The target is a DUF4194 domain-containing protein from Nitrosomonadales. Its binding site is a largely helical surface, bordered by loops and a short stretch of strand, and the binder is a 65-residue minibinder.

Target sequence: MDLPEKLDYIFQLLSRGKHISIDEGEAWQLLNKSTAEYQEVFRALGFELVSDSRGYFYFHGSNRGLSDGTEKLALFVYVLVDWLADNGDNIIESLLTKEFEASALPHLTNDRYKGYMSQVSISDQKELNSVIKSMNNLGFAKIIEPEPIKFRFLSPVWRMLETCLNNNLDTNAQSVSEGGNDAISGS

Starting binder sequence: QSEEEREREREEFLKARTSLMIIFLIFLSGGDIDEKEYKYFQKKLKRMFKKIYKDYLKELEEKKQ

Structure prediction before any mutation:
Amino acid sequence: MDLPEKLDYIFQLLSRGKHISIDEGEAWQLLNKSTAEYQEVFRALGFELVSDSRGYFYFHGSNRGLSDGTEKLALFVYVLVDWLADNGDNIIESLLTKEFEASALPHLTNDRYKGYMSQVSISDQKELNSVIKSMNNLGFAKIIEPEPIKFRFLSPVWRMLETCLNNNLDTNAQSVSEGGNDAISGS
Amino acid sequence: QSEEEREREREEFLKARTSLMIIFLIFLSGGDIDEKEYKYFQKKLKRMFKKIYKDYLKELEEKKQ
Repeated sequence: MDLPEKLDYIFQLLSRGKHISIDEGEAWQLLNKSTAEYQEVFRALGFELVSDSRGYFYFHGSNRGLSDGTEKLALFVYVLVDWLADNGDNIIESLLTKEFEASALPHLTNDRYKGYMSQVSISDQKELNSVIKSMNNLGFAKIIEPEPIKFRFLSPVWRMLETCLNNNLDTNAQSVSEGGNDAISGS
Repeated sequence: QSEEEREREREEFLKARTSLMIIFLIFLSGGDIDEKEYKYFQKKLKRMFKKIYKDYLKELEEKKQ
């Protein structure tokens, strides 16, 4: 029986929750070329390899368990997106093209953003940097410079955000027309 | 601004933020959140964004001087 190339290495990345995009180079190329073979082997081990139509691979449910780290990542991205929008920037284009310096991020600069960060126990630069390092480990960002941290987002994040923004606009329009506000307007 | 218009703005703010965060949480969990986890996050995020909306309104009032 011929096993797919670099099976152990690829399994280690995926089992730790990493999303493998084209930026992972050889790992992505191997998965892309032989997707069915990897899926069969991983399925035999009880893992479902998802080939996302947006161009990346991950194990289904790999980060399940609702860790505080997941909430930190989500709110981190939310603040960044809110800030880019307030500056009049195109959000997706910025995430696709910009390199961000961790020390220049807005997350700790004003009371509103500090309030968001405090909800997930982020109060200083060290804790903020830890979120960026987590994104690097998960394949959501790539650290370009380690000190001071400079990073860029990878396609899983900006393609997912693109989908969410497009679908959220359609969902909001439908929800408004239905008059539904049950979960949100608990006001 | 009418009271009805302000309520609409509040509702849209809460819906947009909660929906976006839930979608991110589903994505970050590897696409696998069961119904109990979904309802837990929905309730938690709604409470968090209500507080954030209050702080947002306070910030707008302070900018008016």

All structures and binding changes described here are computed by a predictive model, not measured. Each variant is made from, and compared with, the reference, meaning the best design so far. Substitutions are always in the binder, and the residues they contact belong to the target.

## Variant 1

Leu20 to Thr alters the first helix of the starting design, which has no reliably modelled pose. The predicted affinity far exceeds that of the start, and this variant becomes the reference. Thr20 rests against target Tyr78, although that contact alone does not explain so large a gain.

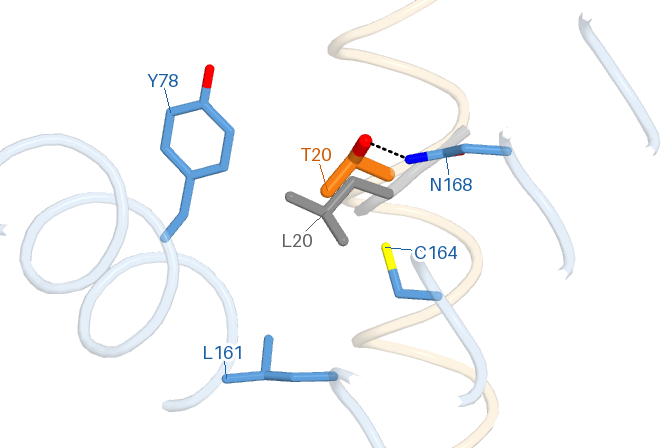
Leu20 to Thr near target Tyr78, Leu161 and Cys164, with the old side chain gray, the new one orange and target residues blue. Only one of the repeated predictions is pictured each time, with dashes for its possible hydrogen bonds; the discussion ignores those that don't recur across predictions.

## Variant 2

Gly30 to Asp replaces a loop residue whose backbone hydrogen-bonds to that of target Gly61. The model makes this a much looser binder. Asp30 lies against Tyr58, but the Gly61 bond disappears, as does the backbone pairing of binder Ser29 with Asn63. The loop probably needs glycine's flexibility or small size to align with the target backbone.

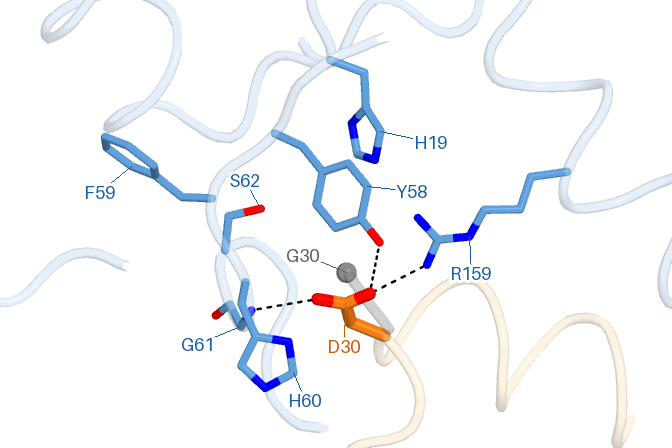
Gly30 to Asp beside target Tyr58, His60 and Gly61.

## Variant 3

Leu28 to Phe is combined with Ile52 to Ala. Leu28 sits among target Leu73, Ala74, Phe140 and Met160 and bonds through its backbone to Asn63, while Ile52, in the second helix, contacts Arg112 and Tyr116. The variant is predicted to be much the weaker binder. Phe28 trades Met160 for Val77, Ala52 keeps only Tyr116, and the shifted binder loses its backbone bonds to Asn63. Crowding at 28, lost packing at 52, or both could be responsible.

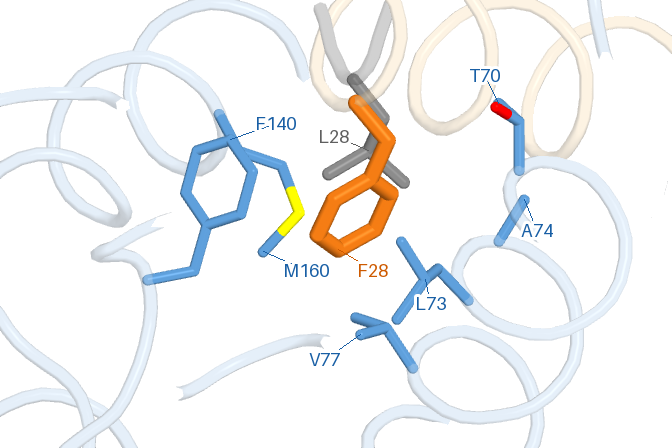
Leu28 to Phe among target Leu73, Ala74, Val77, Phe140 and Met160.

## Variant 4

Ile52 to Tyr, made alone, changes the same contact with target Arg112 and Tyr116. The computed effect on binding is favorable, and the variant becomes the reference. Tyr52 packs against Gly115, Tyr116 and Gln119, and hydrogen-bonds to Gln119 and the Gly115 backbone. A broad ring with a hydroxyl appears to suit this partly polar patch.

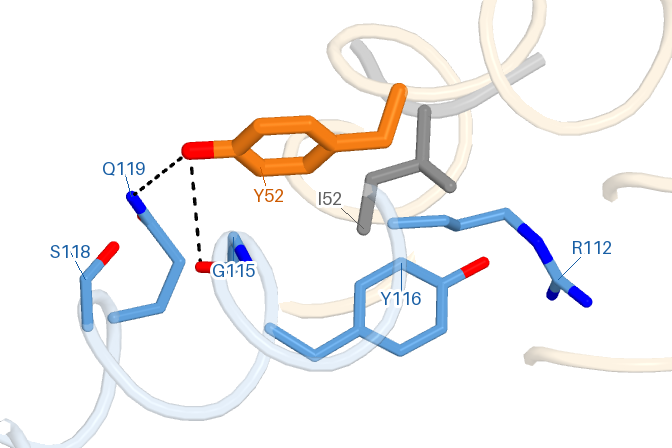
Ile52 to Tyr beside target Gly115, Tyr116 and Gln119.

## Variant 5

Tyr53 to Asn replaces a second-helix residue with no persistent target contact. Its predicted effect is strongly unfavorable. Asn53 hydrogen-bonds to Tyr116, but the binder moves, breaking the bonds from its Arg17 to Tyr78 and from its Tyr52 to Gly115. Tyr53 may support the binder's own fold, thereby positioning other residues.

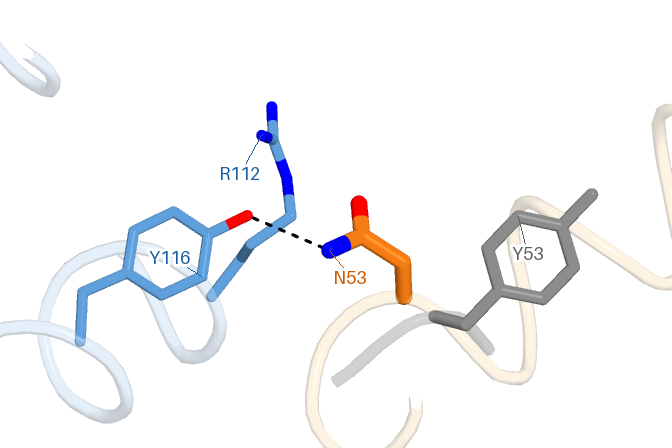
Tyr53 to Asn near target Arg112 and Tyr116.

## Variant 6

Met21 to Gln accompanies Ile23 to Val in the first helix. Met21 lies against target Ala74, Leu75 and Tyr78, and Ile23 grazes Cys164. Predicted affinity trails that of the reference. Gln21 keeps those neighbors and bonds to the Ala74 backbone, and Val23 contacts Cys164, but the pose changes and binder Ser29 loses Asn63. Burying an amide on a hydrophobic patch may be costly, though neither substitution is isolated.

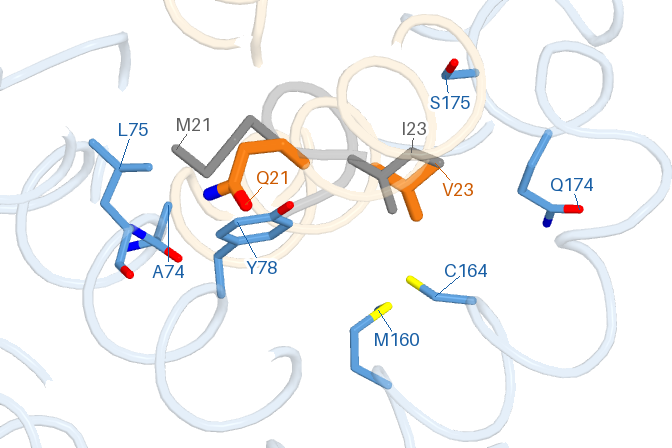
Met21 to Gln and Ile23 to Val near target Ala74, Leu75, Tyr78 and Cys164.

## Variant 7

Phe13 to Tyr is paired with Leu25 to Val. Phe13 only brushes target Tyr116, whereas Leu25 packs against Thr70, Glu71 and Ala74. The modelled binding is neither tighter nor looser, so the reference stands. Both new side chains touch the target lightly. New contacts with Gly65, from binder Ser29 and Ile33, may offset the reduced packing at 25.

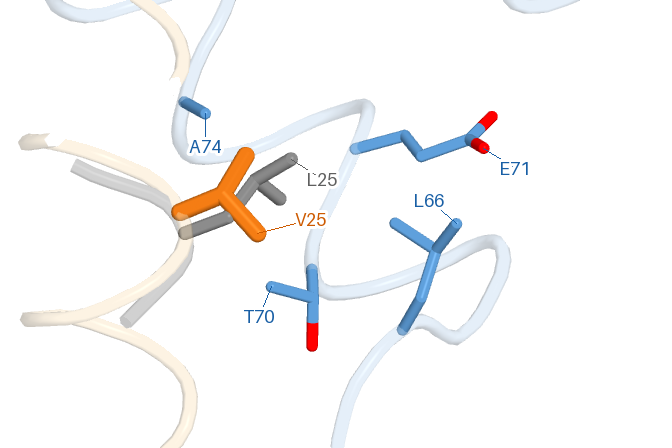
Leu25 to Val near target Leu66, Thr70, Glu71 and Ala74.

## Variant 8

Leu25 to Lys puts a positive charge where leucine meets target Thr70, Glu71 and Ala74. This variant is expected to bind far more weakly, and the model finds no dependable pose. Although Glu71 could offer a salt bridge, the position probably lies too close against the target helix for a charged group to stay solvated.

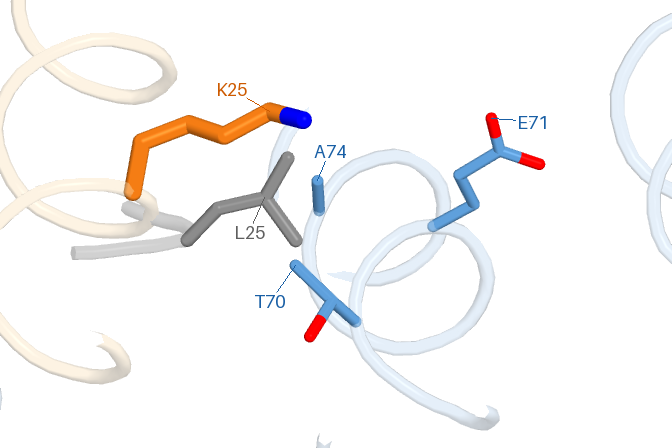
Leu25 to Lys with target Thr70, Glu71 and Ala74.

## Variant 9

Thr20 to Phe enlarges a side chain resting on target Tyr78. The prediction for binding is neutral, and threonine stays. Phe20 also reaches Leu161 and Cys164, but binder Phe24 loses Tyr78, so the ring seems to redistribute packing. Since both threonine and phenylalanine serve, neither size nor polarity simply explains the poorer result with leucine.

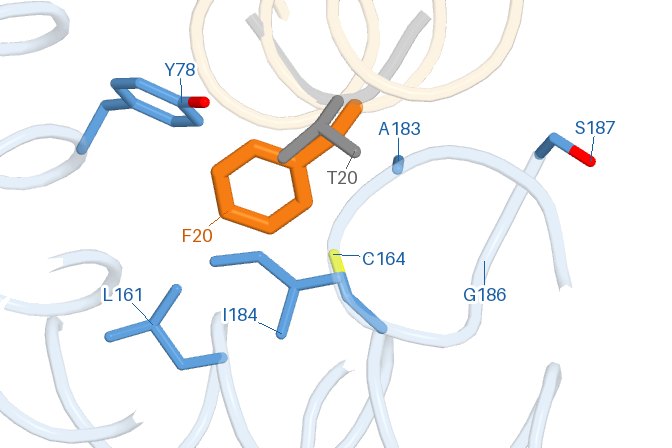
Thr20 to Phe beside target Tyr78, Leu161 and Cys164.

## Variant 10

Arg17 to Lys changes a first-helix residue that packs against and hydrogen-bonds to target Tyr78. The computed effect on binding is neutral, and arginine stays. Lys17 keeps the packing without the bond, while binder Asp32 and Asp34 gain salt bridges to Arg64. Either the bond matters little or the new contacts compensate.

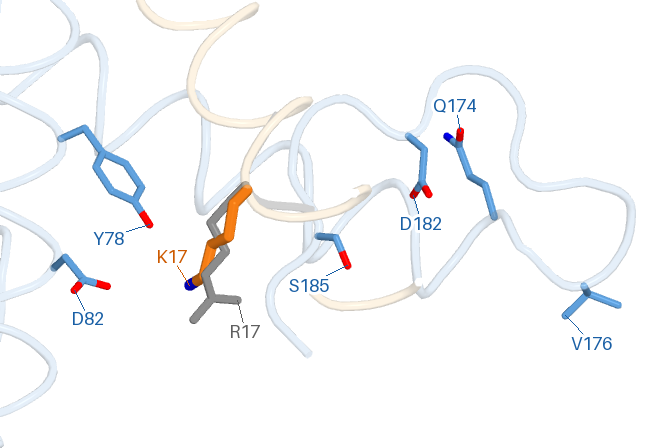
Arg17 to Lys near target Tyr78 and Asp82.

## Variant 11

Asp34 to Thr removes a charge from a loop position with no lasting target contact. Predicted affinity roughly equals that of the reference, which is retained. Thr34 also stays clear of the target. The binder shifts, losing its backbone bonds to Asn63 while its Arg17 gains a salt bridge to Asp82, changes that may cancel.

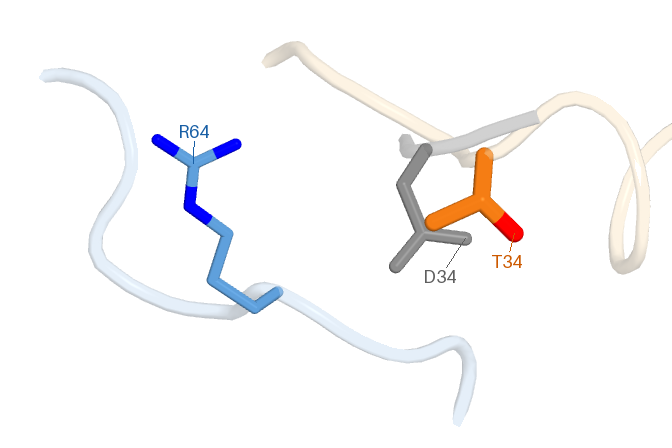
Asp34 to Thr near target Arg64.

## Variant 12

Phe27 to His is made with Lys63 to Ala. Phe27, in the first helix, contacts target Tyr56, Phe140, Pro156 and Met160, and Lys63, in the second, forms a salt bridge with Asp86. The pair likely gives a tighter binder and is carried forward. Ala63 makes no regular contact, while His27 settles against Arg159, Met160 and Thr163 and hydrogen-bonds to Thr163. As the pose adjusts, binder Arg17 pairs with Asp82 and binder Tyr52 leaves Gln119. A polar ring plausibly suits the Thr163 edge, but the gain cannot be assigned to either substitution alone.

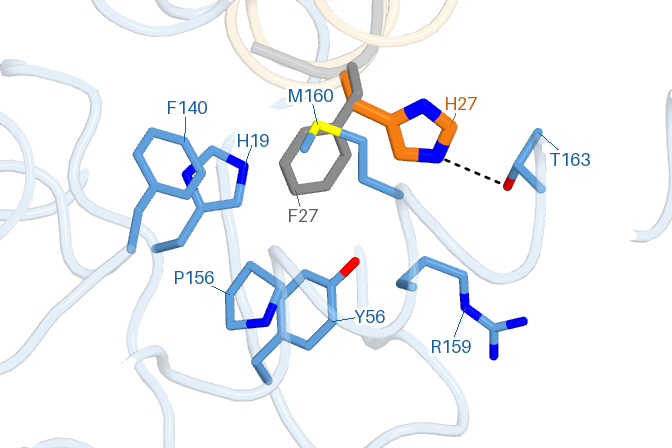
Phe27 to His near target Phe140, Arg159, Met160 and Thr163.

## Variant 13

Phe41 to Leu joins Tyr53 to Asn in the second helix. Phe41 covers target Leu66 and Glu71, and Tyr53 has no stable target partner. The variant is predicted to be a much weaker binder. Leu41 keeps only Leu66, Asn53 again bonds to Tyr116, and binder Arg17 loses its bonds to Tyr78 and Asp82. The resemblance to variant 5 implicates Asn53, though Leu41 may contribute.

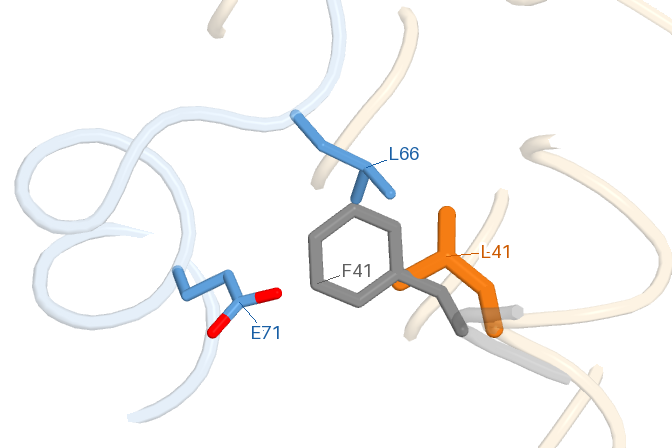
Phe41 to Leu beside target Leu66 and Glu71.

## Variant 14

Leu28 to Val is coupled with Tyr40 to Arg. Leu28 occupies the pocket formed by target Leu73, Ala74, Phe140 and Met160, while Tyr40, in the second helix, has no consistent contact. The computed outcome is neutral, and neither is kept. Val28 preserves the pocket contacts and the Asn63 backbone bond and adds Thr70, while Arg40 just skims Ser67 and Asp68. The pocket apparently accepts a smaller aliphatic group.

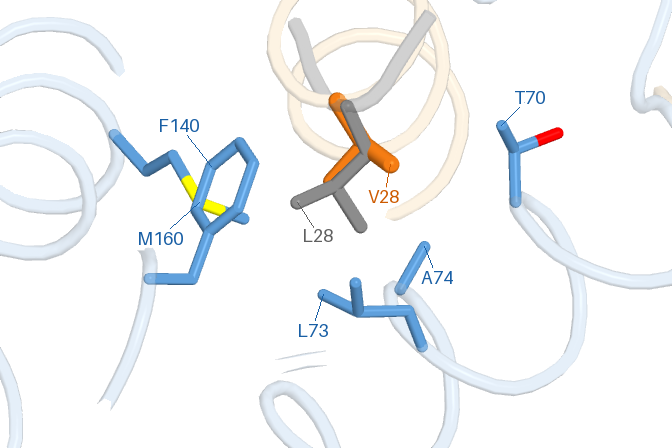
Leu28 to Val among target Thr70, Leu73, Ala74, Phe140 and Met160.

## Variant 15

Glu12 to Asp and Ala16 to Lys alter first-helix positions that do not regularly touch the target. Their predicted effect on binding is neutral, leaving the reference unchanged. Neither new residue engages the target, consistent with positions outside the interface.

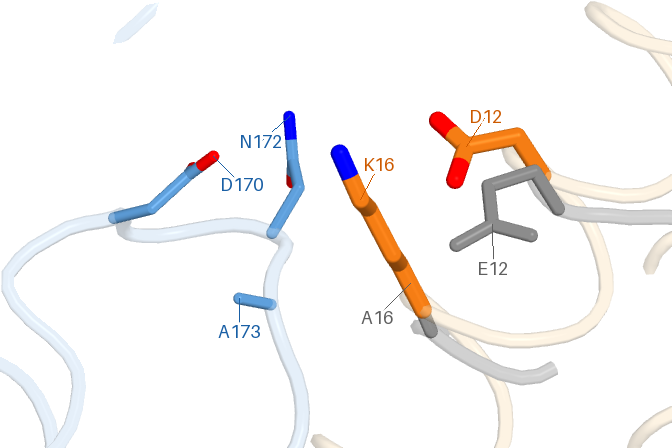
Glu12 to Asp and Ala16 to Lys, with target Asp170, Asn172 and Ala173.

## Variant 16

Leu25 to Lys is combined with Met48 to Glu. Leu25 contacts target Thr70, Glu71 and Ala74, and Met48, in the second helix, lies against Leu75, Tyr116 and Gln119. Predicted affinity falls far below that of the reference, and no reliable pose emerges. Both substitutions put charge into packed positions, but Lys25 alone had this effect in variant 8, so the role of Glu48 is unresolved.

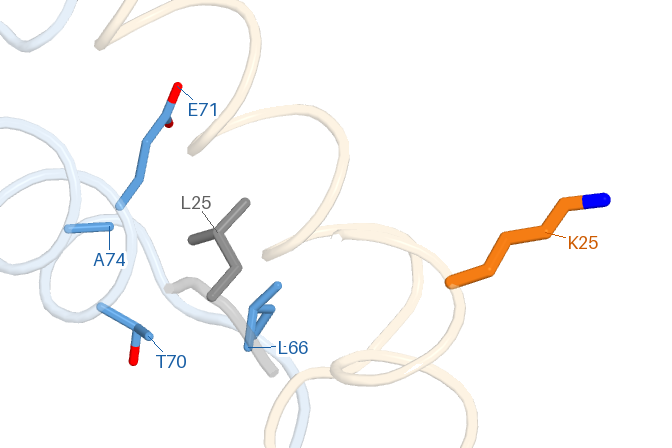
Leu25 to Lys, laid onto the earlier design's pose, with target Leu66, Thr70, Glu71 and Ala74.

## Variant 17

Leu25 to Trp and Leu28 to Trp enlarge side chains that both contact target Ala74. The model expects a looser binder. Trp25 now lies against Gly65, Leu66 and Glu71, and Trp28 reaches Leu138, but neither touches Ala74. Binder Ser29 and Gly30 lose their backbone bonds to Asn63 and Gly61. The combined bulk probably pushes the binder out of register.

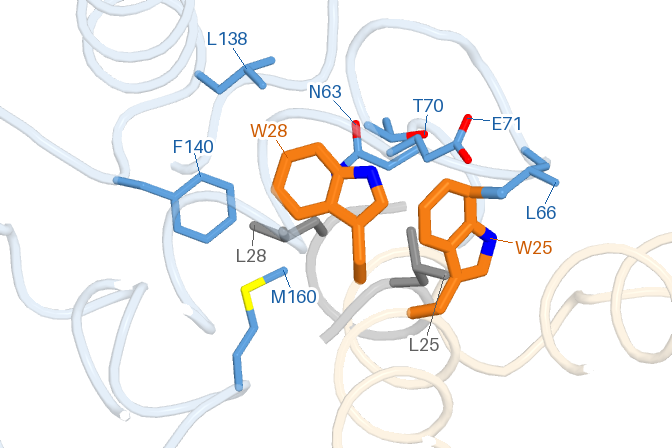
Leu25 to Trp and Leu28 to Trp near target Asn63, Leu66, Glu71, Leu138 and Phe140.

## Variant 18

Tyr53 to Asn is made alone in the reference containing His27 and Ala63, where Tyr53 still lacks a steady target contact. The variant is computed to be the weaker binder. Asn53 bonds to Tyr116 once more, while the pose shifts and binder Arg17 loses its bonds to Tyr78 and Asp82. The recurring pattern supports an indirect, structural role for the tyrosine.

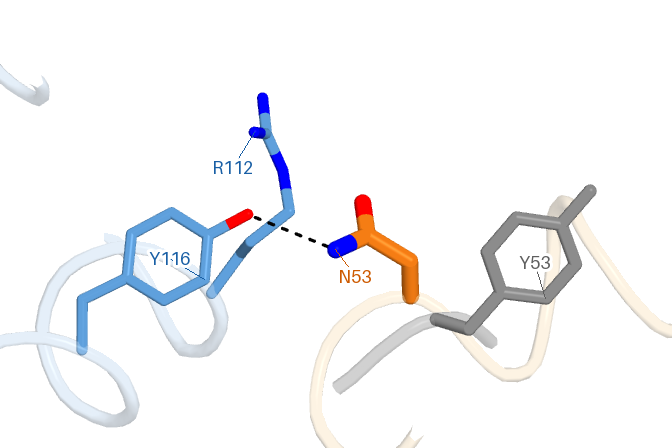
Tyr53 to Asn alongside target Arg112 and Tyr116.

## The resulting design

The best design is variant 12, which carries Leu20 to Thr, Phe27 to His, Ile52 to Tyr and Lys63 to Ala. It has a confidently modelled interface and is predicted to bind far better than the start.

Final binder sequence: QSEEEREREREEFLKARTSTMIIFLIHLSGGDIDEKEYKYFQKKLKRMFKKYYKDYLKELEEAKQ

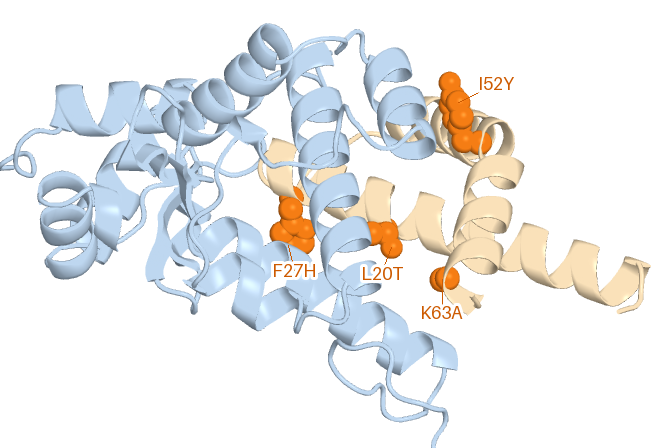
The final complex, with the target pale blue, the binder pale orange and side chains that differ from the start as orange spheres.

## What the target favors

The predictions favor a hydrophobic face on the binder's first helix, with Met21, Phe24, Leu25 and Leu28 covering the target surface around Ala74, Tyr78, Phe140 and Met160. Positions 25 and 28 suit modest aliphatic side chains, and position 20 accepts threonine or phenylalanine. At the margins, binder Arg17 meets Tyr78 and Asp82, though lysine served in an earlier reference, and binder His27, favored together with Ala63, bonds to Thr163. Binder Ser29 and Gly30 pair with the target backbone at Asn63 and Gly61.

On the second helix, the model favors tyrosine at 52, against target Gly115 and Tyr116. Binder Met48 and Phe49 add nonpolar packing nearby, while Phe41 and Lys44 engage target Glu71.

The predictions argue against lysine at 25, paired tryptophans at 25 and 28, aspartate at 30 and asparagine at 53. A new contact tends not to help when it displaces the binder from those it already makes.